# Antibody side-chain replacements against a rosid glycosyl hydrolase family protein

The target is a glycosyl hydrolase family protein from rosids, possibly a single domain of it: MPILWKRTMLALLILSITPRKSDGELEQWCVADEQTPDDELQMALDWACGKGGADCSKIQVNQPCYLPNTVRDHASYAFNSYFQKFKHKGGSCYFKGAAIITELDPSHSSCQYEFHP

The starting antibody Fv, numbered sequentially along each chain: VH: EVQLQESGPSLVKPSQTLSLTCSVTGDSIEFLEWSWIRKFPGNKLEYMGYIDPDDNTHYHPSLKSRISITRDTSKNQYYLQLNSVTTEDTATYYCASIEGMVWGAGTTVTVSS VL: DIVLTQSPATLSVTPGDSVSLSCRASQSISKQLHWYQQKSHESPRLLIKYATIRESGIPSRFSGSGSGTDFTLSINSVETEDFGMYFCQQLRSTVQTFGGGTKLEIK

Here is the predicted structure of the unmutated complex.
Amino acid sequence: MPILWKRTMLALLILSITPRKSDGELEQWCVADEQTPDDELQMALDWACGKGGADCSKIQVNQPCYLPNTVRDHASYAFNSYFQKFKHKGGSCYFKGAAIITELDPSHSSCQYEFHP
Amino acid sequence: EVQLQESGPSLVKPSQTLSLTCSVTGDSIEFLEWSWIRKFPGNKLEYMGYIDPDDNTHYHPSLKSRISITRDTSKNQYYLQLNSVTTEDTATYYCASIEGMVWGAGTTVTVSS
Amino acid sequence: DIVLTQSPATLSVTPGDSVSLSCRASQSISKQLHWYQQKSHESPRLLIKYATIRESGIPSRFSGSGSGTDFTLSINSVETEDFGMYFCQQLRSTVQTFGGGTKLEIK
């Protein structure tokens, strides 16, 4: 029992203290910039859901990300969907200056924001 | 990995049209935004403009009358045309992704008689 | 047009010094500002995006701060490979602009 406990505790300690390689690769999401007015957010949302190719099904009525029903929250979801899809292919969080990168998970309530490693 | 490469003439005569090609490899250009940037002698950068997925273009106001950016998704290329060049258009020209994560190596264009 | 003013134009330092480069915008651009390094005969290299977020592969001695109109790129303990040009770029509008640059040179 003592030897088994020591090996178990050592394995847990090794897992807990094993350094993860960190080179500035914190998880990132693309959301609406607080400075961006609603009319600009609406135009950027329309682009993201249309030609941008974002998955906007989850911001529709009765879908997990519909509430709060604001252009800002809907735009944030759509911006992030585009960003996650294209971030390794030269895509970005640009949206004509309507969006900004956050390192804080923007998911809330029933709304899970996408993250693609 | 996405890679960009500029190609075109290194010497253009005044009043002619400068035409450059950016060849993109590693993924499709179809759903992304692509820019042209130039560096003048004296280390000044100028953002020339970009093209988006619906073929809309956005140009620096000083160039708007002379510049055209187009793309051909079947060749995975996008293009710069700059009309009526002068010696002041002598620069190193870069293609780049919209937020500058990927750049071509640059091509130096001299405008001279 | 949004004008970016970089200062100083030239910064002469000894390796190991810590330095700060300034970029000021003519109007608020929130955090829509990127920092680039360009060495001789190379393409620009993205260092910092969205004012404060270090790009992957960039050494931790580089950091960015600021929001609105006043932005700073800091280099803690300058190394010999850090000498070259530094540019800020605003992406707040479809008419993107660069600052005039700061030359970081050996003293």

All structures and changes in binding described here are computed predictions, not measurements.

## 1. VH histidine 58 to tyrosine

This candidate ranks better than the starting design. In CDR-H2, His58 only grazes the target's Lys96, whereas tyrosine lies against it. The larger ring plausibly offers a better surface for the lysine's long aliphatic stem. Although VH Asp54 loses its packing with target Lys51 and VH Glu99 its packing with target Tyr94, the candidate becomes the template.

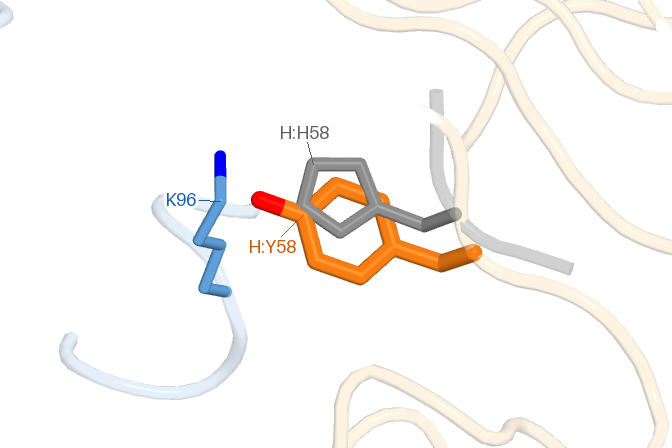
VH histidine 58 to tyrosine beside target Lys96, with the old side chain gray, the new one orange and the target blue. The close-ups each come from a single predicted structure, whose polar contacts are dashed; the text goes by what most predictions agree on, which may be fewer bonds.

## 2. VH glutamate 99 to leucine, VL tyrosine 50 to valine

Together these replacements are predicted to weaken binding. Glu99 in CDR-H3 hydrogen-bonds to the backbone of target Cys93 and Tyr94; leucine fits against the same loop but cannot make those bonds. In CDR-L2, valine keeps the contacts of Tyr50 with target Ile100 and Ile101 but loses its bond to the Cys93 backbone. Leaving that backbone without its polar partners may be the cost, though the two effects cannot be separated. The template stays.

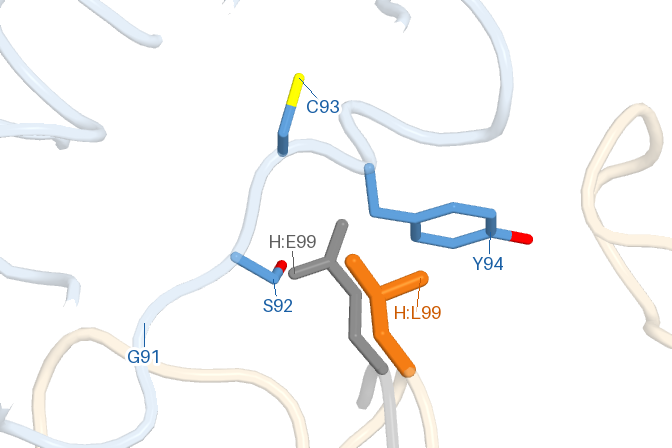
VH glutamate 99 to leucine, with target Gly91, Ser92, Cys93 and Tyr94.

## 3. VL isoleucine 53 to tyrosine

The candidate ranks worse and is set aside. Both side chains at this CDR-L2 position rest against target Ile101 and Glu103, so the ring finds no new partner. Elsewhere, VH gains some packing with target Lys51 and Lys89, while the VL Ser28 backbone loses its bond to target Gln35. A compact aliphatic residue may simply fit better beside Ile101.

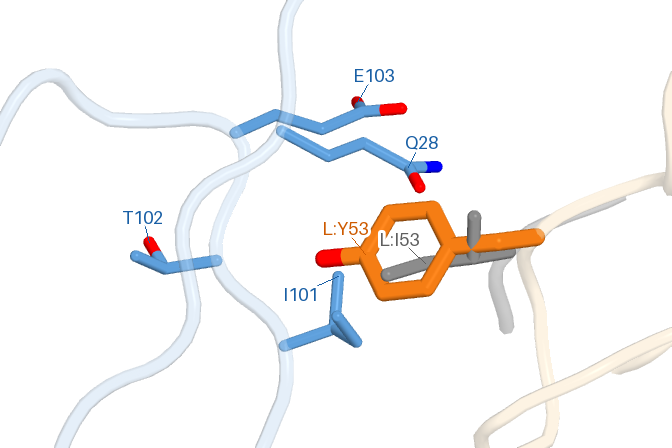
VL isoleucine 53 to tyrosine, with target Gln28, Ile101, Thr102 and Glu103.

## 4. VH aspartate 54 to glutamate

Predicted binding is reduced, and the template is kept. Asp54 in CDR-H2 hydrogen-bonds to Trp47 on a target helix. Glutamate leans against Trp47 and the neighboring Lys51 but loses the bond. Since the charge is the same, the likely problem is reach: an extra methylene moves the carboxylate out of position.

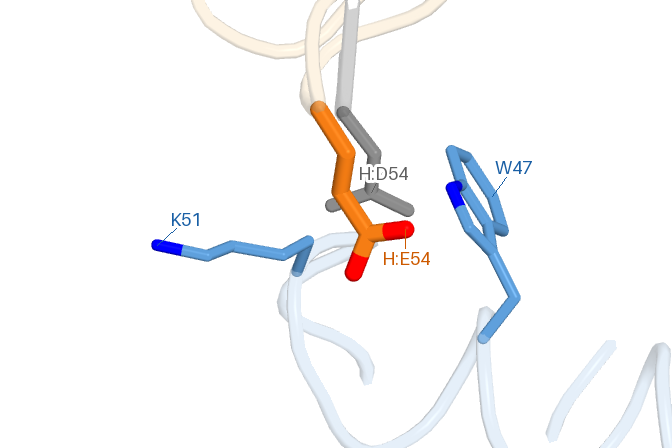
VH aspartate 54 to glutamate near target Trp47 and Lys51, with the old binder laid onto the new pose.

## 5. VH aspartate 27 to threonine

Predicted binding is essentially unchanged. Asp27 in CDR-H1 forms a salt bridge with target Lys89; threonine stays against that lysine and hydrogen-bonds to its backbone instead. One polar interaction appears to substitute for another, and the template retains aspartate.

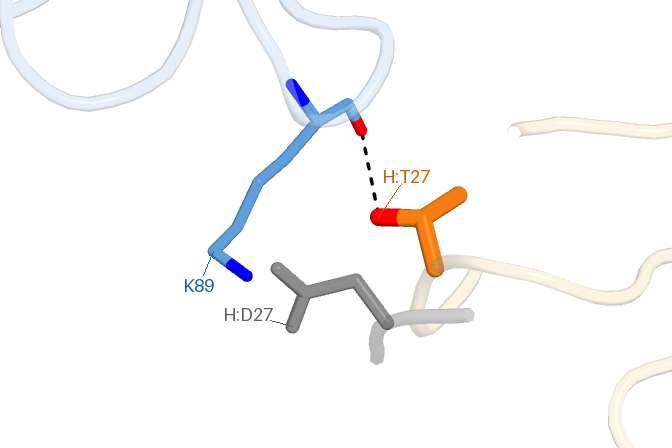
VH aspartate 27 to threonine beside target Lys89.

## 6. VH tryptophan 34 to valine, VH isoleucine 98 to valine

This pair is predicted to stabilize the complex and becomes the template. Position 34 in CDR-H1 has no lasting contact with the target as either residue, and Val98 in CDR-H3 meets target Tyr94 just as isoleucine does. Nearby, VH Phe31 trades a backbone hydrogen bond to target Tyr82 for packing against it, while VH Val2 and Leu32 lose contact with target Lys89 and Phe86, respectively. Smaller side chains might let the loops settle differently, but the contacts do not explain the gain or assign it to either replacement.

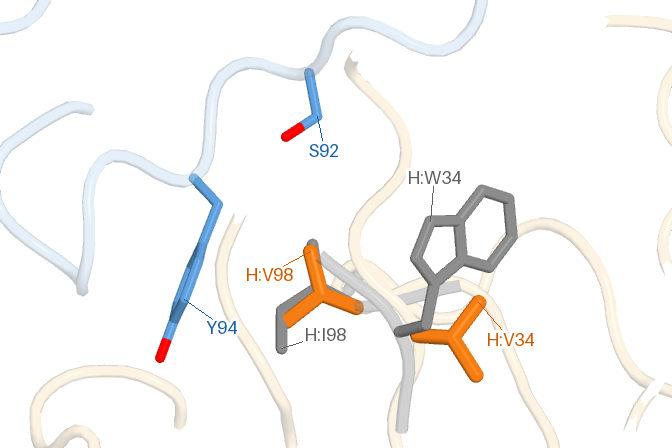
VH isoleucine 98 to valine and tryptophan 34 to valine, with target Ser92 and Tyr94 and the old binder laid onto the new pose.

## 7. VH tyrosine 50 to glycine, VH tyrosine 58 to asparagine

The candidate ranks about level with the template, which stays. These CDR-H2 rings contact target Tyr94 and Lys96, respectively, and neither new residue maintains a hold on the target. VH Glu33 now lies against Tyr94, which may compensate in part. Whatever Tyr58 contributes in candidate 1, it is dispensable in this combination.

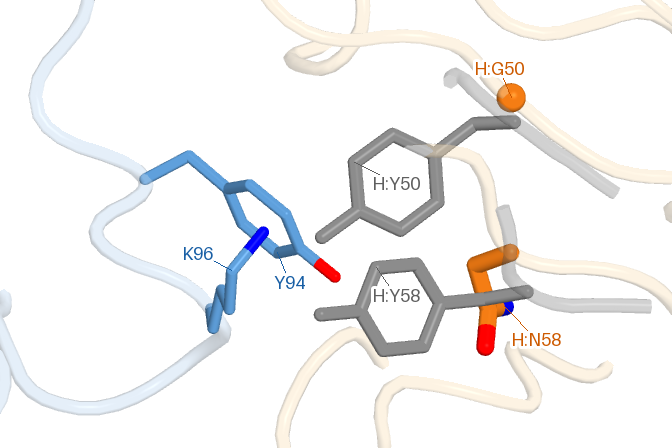
VH tyrosine 50 to glycine and tyrosine 58 to asparagine, with target Tyr94 and Lys96.

## 8. VH aspartate 52 to isoleucine

This replacement is predicted to destabilize the complex and is dropped. Asp52 in CDR-H2 forms a salt bridge with target Lys96, whereas isoleucine contacts target Trp47 instead. VH Pro53 loses Trp47 and VH Tyr58 loses Lys96, so the disturbance spreads along the loop. New hydrogen bonds from VH Phe31 and Glu33 apparently do not make up for putting a hydrophobic group where the lysine had a counter-charge.

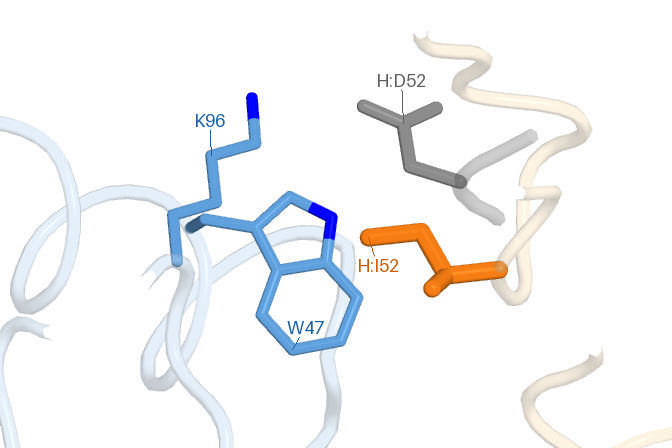
VH aspartate 52 to isoleucine, with target Trp47 and Lys96.

## 9. VL lysine 49 to glutamine, VL tyrosine 50 to histidine

There is no clear change in predicted binding. Framework Lys49 hydrogen-bonds to target Gln28, which glutamine merely brushes. Histidine preserves the tyrosine's packing with target Ile100 and Ile101 and adds a bond to the Ile101 backbone. Loss and gain may cancel, and neither replacement is kept.

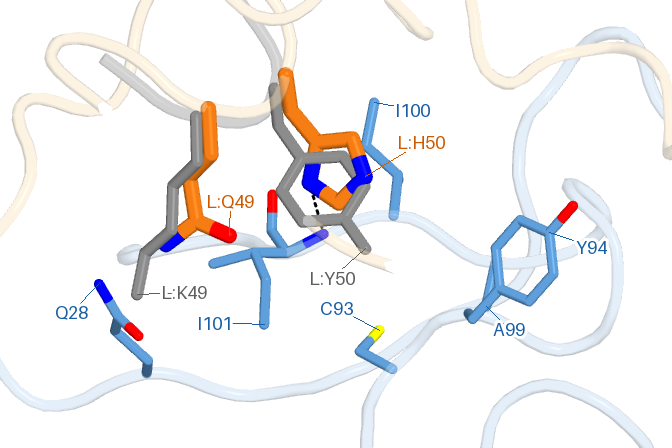
VL tyrosine 50 to histidine and lysine 49 to glutamine, with target residues including Gln28, Ile100 and Ile101.

## 10. VH valine 98 to isoleucine, VL threonine 94 to aspartate

The pair ranks much like the template and is not adopted. The restored Ile98 still meets target Tyr94. In CDR-L3, aspartate gives up the threonine's contact with target Lys96 and forms no salt bridge in return. This hints that Val34 matters more than Val98 in candidate 6, though the accompanying VL replacement leaves that uncertain.

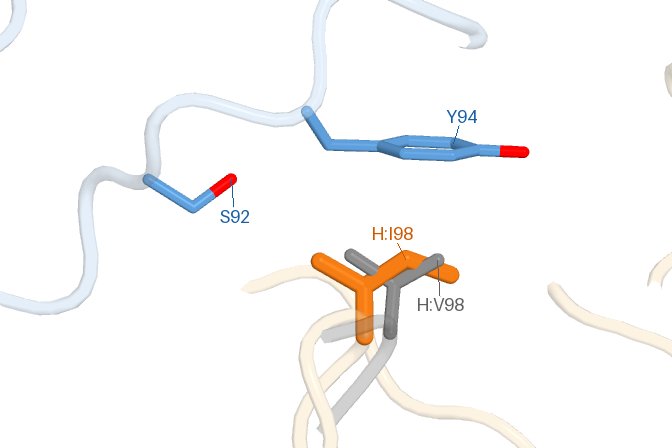
VH valine 98 to isoleucine, with target Ser92 and Tyr94.

## 11. VL serine 93 to tyrosine

Predicted binding holds steady, so serine stays. Ser93 in CDR-L3 makes only glancing contact with target Tyr94, while tyrosine reaches target Gln35 and hydrogen-bonds to it. VL Arg92 gains a bond to the target's Gly97 backbone, but VL Thr94 loses target Lys96 and VH Pro53 loses target Trp47, perhaps offsetting the additions.

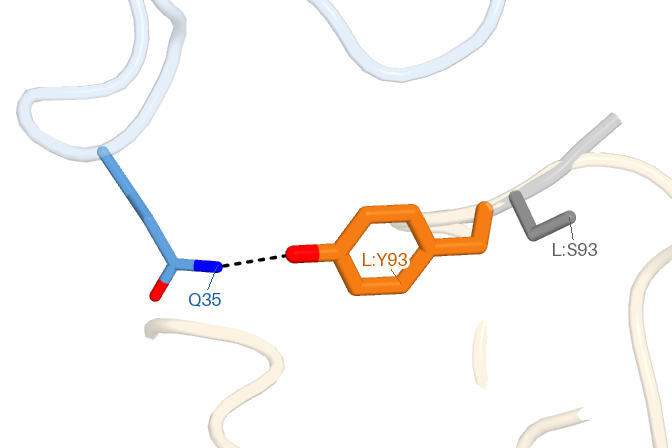
VL serine 93 to tyrosine beside target Gln35.

## 12. VH glutamate 99 to glycine, VL isoleucine 53 to arginine

This candidate ranks far worse, and the template stands. Glycine abandons the glutamate's packing with target Ser92 and Cys93 and its bond to the Cys93 backbone, and may also loosen CDR-H3. Arginine forms a salt bridge with target Glu103 but loses the isoleucine's contact with target Ile101. Either loss could be responsible, and the new ion pair does not rescue the combination.

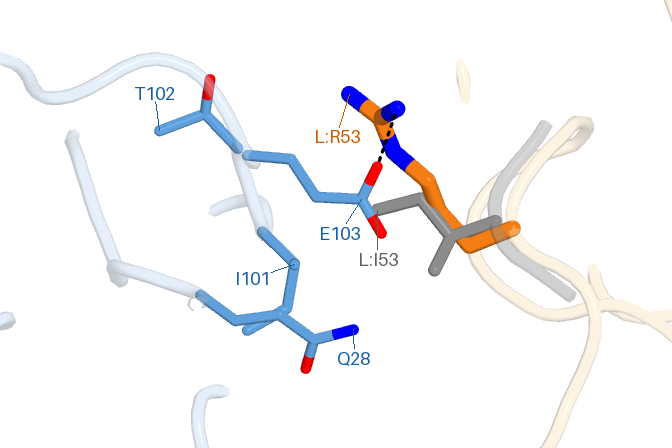
VL isoleucine 53 to arginine, with target Gln28, Ile101, Thr102 and Glu103.

## 13. VL tyrosine 50 to phenylalanine, VL arginine 92 to tyrosine

Predicted binding is about the same, and the template is retained. Phenylalanine covers target Ile100 and Ile101 as tyrosine does, suggesting that the hydroxyl adds little here. In CDR-L3, the salt bridge from Arg92 to target Glu40 gives way to packing and a hydrogen bond between Tyr92 and target Gln35.

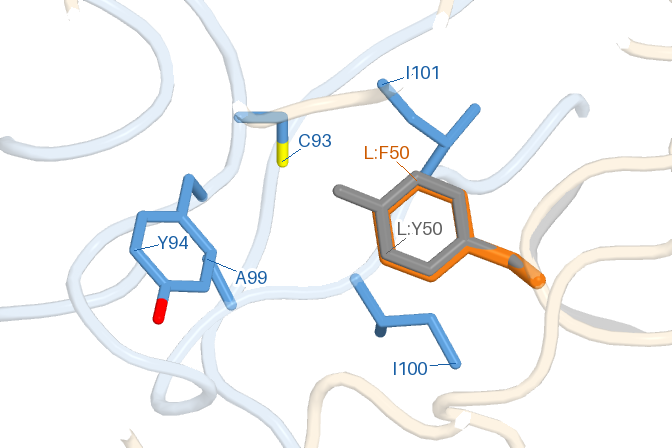
VL tyrosine 50 to phenylalanine, with target residues including Cys93, Ile100 and Ile101.

## 14. VL arginine 92 to tyrosine

On its own, this replacement also leaves the ranking unchanged and is not carried forward. Tyrosine again exchanges the salt bridge with target Glu40 for contact with target Gln35, and the two arrangements seem equivalent. By comparison, Phe50 in the previous candidate is probably neutral too.

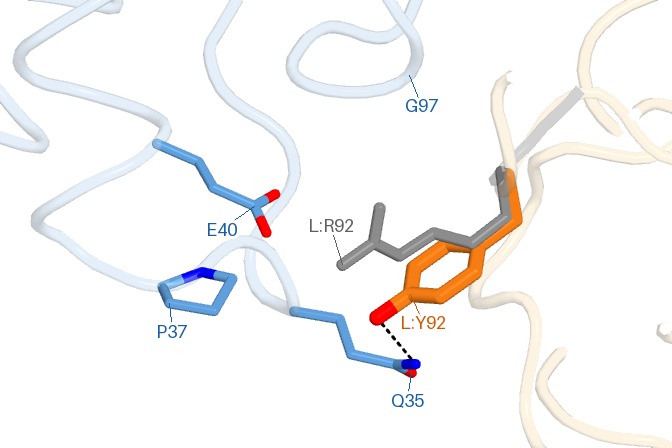
VL arginine 92 to tyrosine, with target Gln35, Pro37, Glu40 and Gly97.

## 15. VH glutamate 99 to valine, VL tyrosine 50 to alanine

The candidate ranks alongside the template without displacing it. Valine lies against target Ser92 and Tyr94 but loses the bond to the Cys93 backbone, and alanine reaches target Ile100 but not Ile101. VL Gln32 picks up packing with target Asp33 and Ile100, and the VL Ser93 backbone bonds to target Tyr94, which may compensate. Glu99 is therefore not indispensable, and its lost bonds cannot be the whole explanation for candidates 2 and 12.

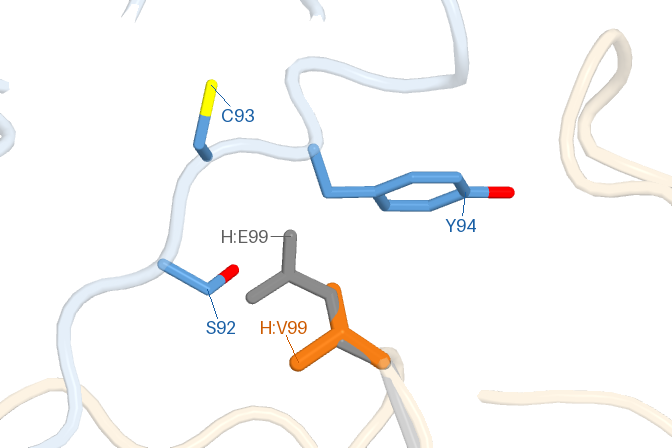
VH glutamate 99 to valine, with target Ser92, Cys93 and Tyr94.

## 16. VH tyrosine 58 to serine, VL isoleucine 29 to valine

Predicted binding shows little change, leaving the template in place. Serine no longer engages target Lys96, and VH Asp52 loses its salt bridge to that lysine. Position 29 in CDR-L1 only skims target Gln35 either way. New bonds from VH Glu33 to target Ser92 and from VL Arg92 to the target's Gly97 backbone may balance the losses. The salt bridge alone thus seems insufficient to explain candidate 8.

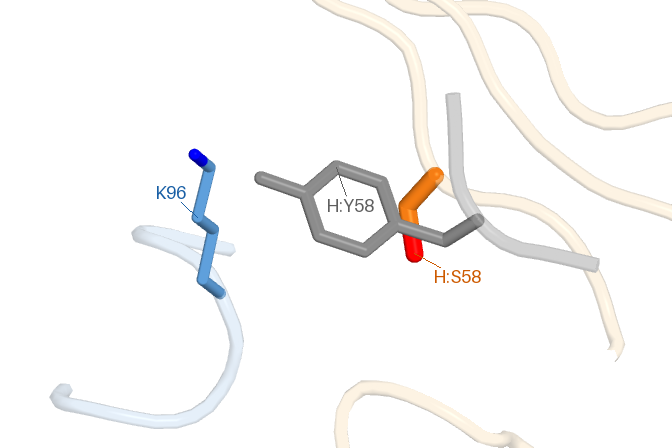
VH tyrosine 58 to serine beside target Lys96.

## 17. VH aspartate 27 to glutamine

This replacement is predicted to neither strengthen nor weaken binding, and it is not kept. In the current template, Asp27 only brushes target His88 and Lys89. Glutamine lies along Lys89 and bonds to the backbone of target His88 and Gly90. Meanwhile VH Phe31, VH Pro53 and VL Lys31 lose packing with target Tyr82, Trp47 and Ile100, respectively, possibly canceling the benefit.

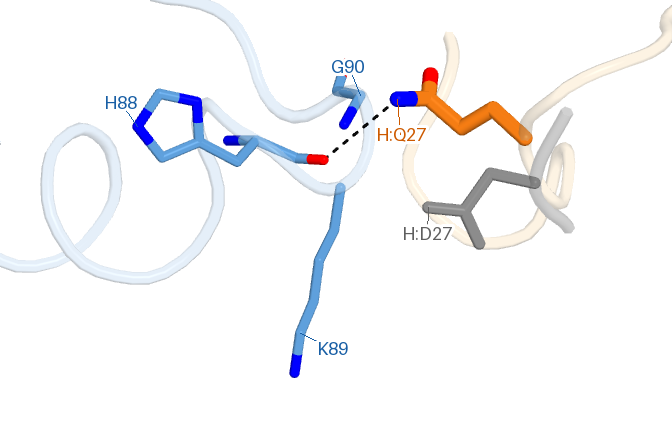
VH aspartate 27 to glutamine, with target His88, Lys89 and Gly90.

## The resulting design

The best design is candidate 6, carrying VH Val34, Tyr58 and Val98 with VL unchanged. It ranks far better than the start, and its interface is predicted with confidence.

Its sequences are: VH: EVQLQESGPSLVKPSQTLSLTCSVTGDSIEFLEVSWIRKFPGNKLEYMGYIDPDDNTYYHPSLKSRISITRDTSKNQYYLQLNSVTTEDTATYYCASVEGMVWGAGTTVTVSS VL: DIVLTQSPATLSVTPGDSVSLSCRASQSISKQLHWYQQKSHESPRLLIKYATIRESGIPSRFSGSGSGTDFTLSINSVETEDFGMYFCQQLRSTVQTFGGGTKLEIK

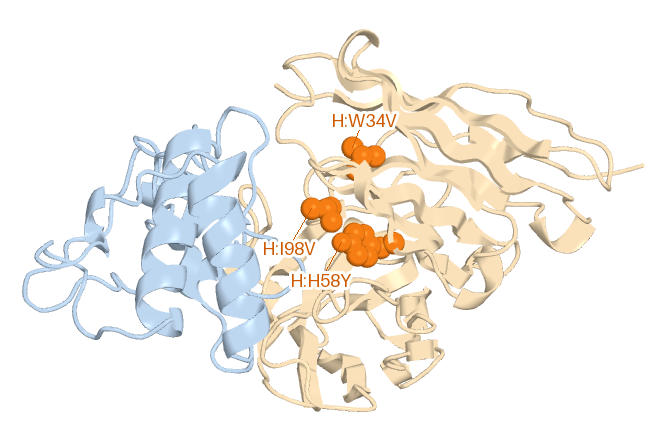
The final complex, with the target pale blue, the binder pale orange and side chains that differ from the start as orange spheres.

## What the predictions favor for this target

The modelled interface centers on the target loop from Ser92 to Gly97. Target Tyr94 is surrounded by VH Tyr50, VH Val98 and VL Leu91, with a hydrogen bond from VL Gln96. VH Glu99 holds target Ser92 and Cys93. Valine is tolerated there in one pairing, while the pairs containing leucine or glycine rank lower.

In CDR-H2, the predictions favor short acidic side chains: Asp52 facing target Lys96, and Asp54 facing target Trp47 and Lys51. Avoid isoleucine at the first and the longer glutamate at the second. Tyrosine is preferred to histidine at VH 58, although smaller polar residues are tolerated in combinations. The valines at VH 34 and 98 are supported as a pair.

The target's strand residues Ile100 and Ile101 suit compact, nonpolar VL Ile53; tyrosine there is disfavored, as is arginine when combined with VH Gly99. VL 50 accepts several rings and, in one pairing, alanine. VH Phe31 against target Tyr82 and Phe86, and the hydrogen bonds from VL Ser28, Ser30 and Gln32 around target Asp33 and Gln35, complete the interface, though these residues are untested. VH 27 and VL 92 and 93 accept other polar side chains, but their new hydrogen bonds bring no predicted gain in binding.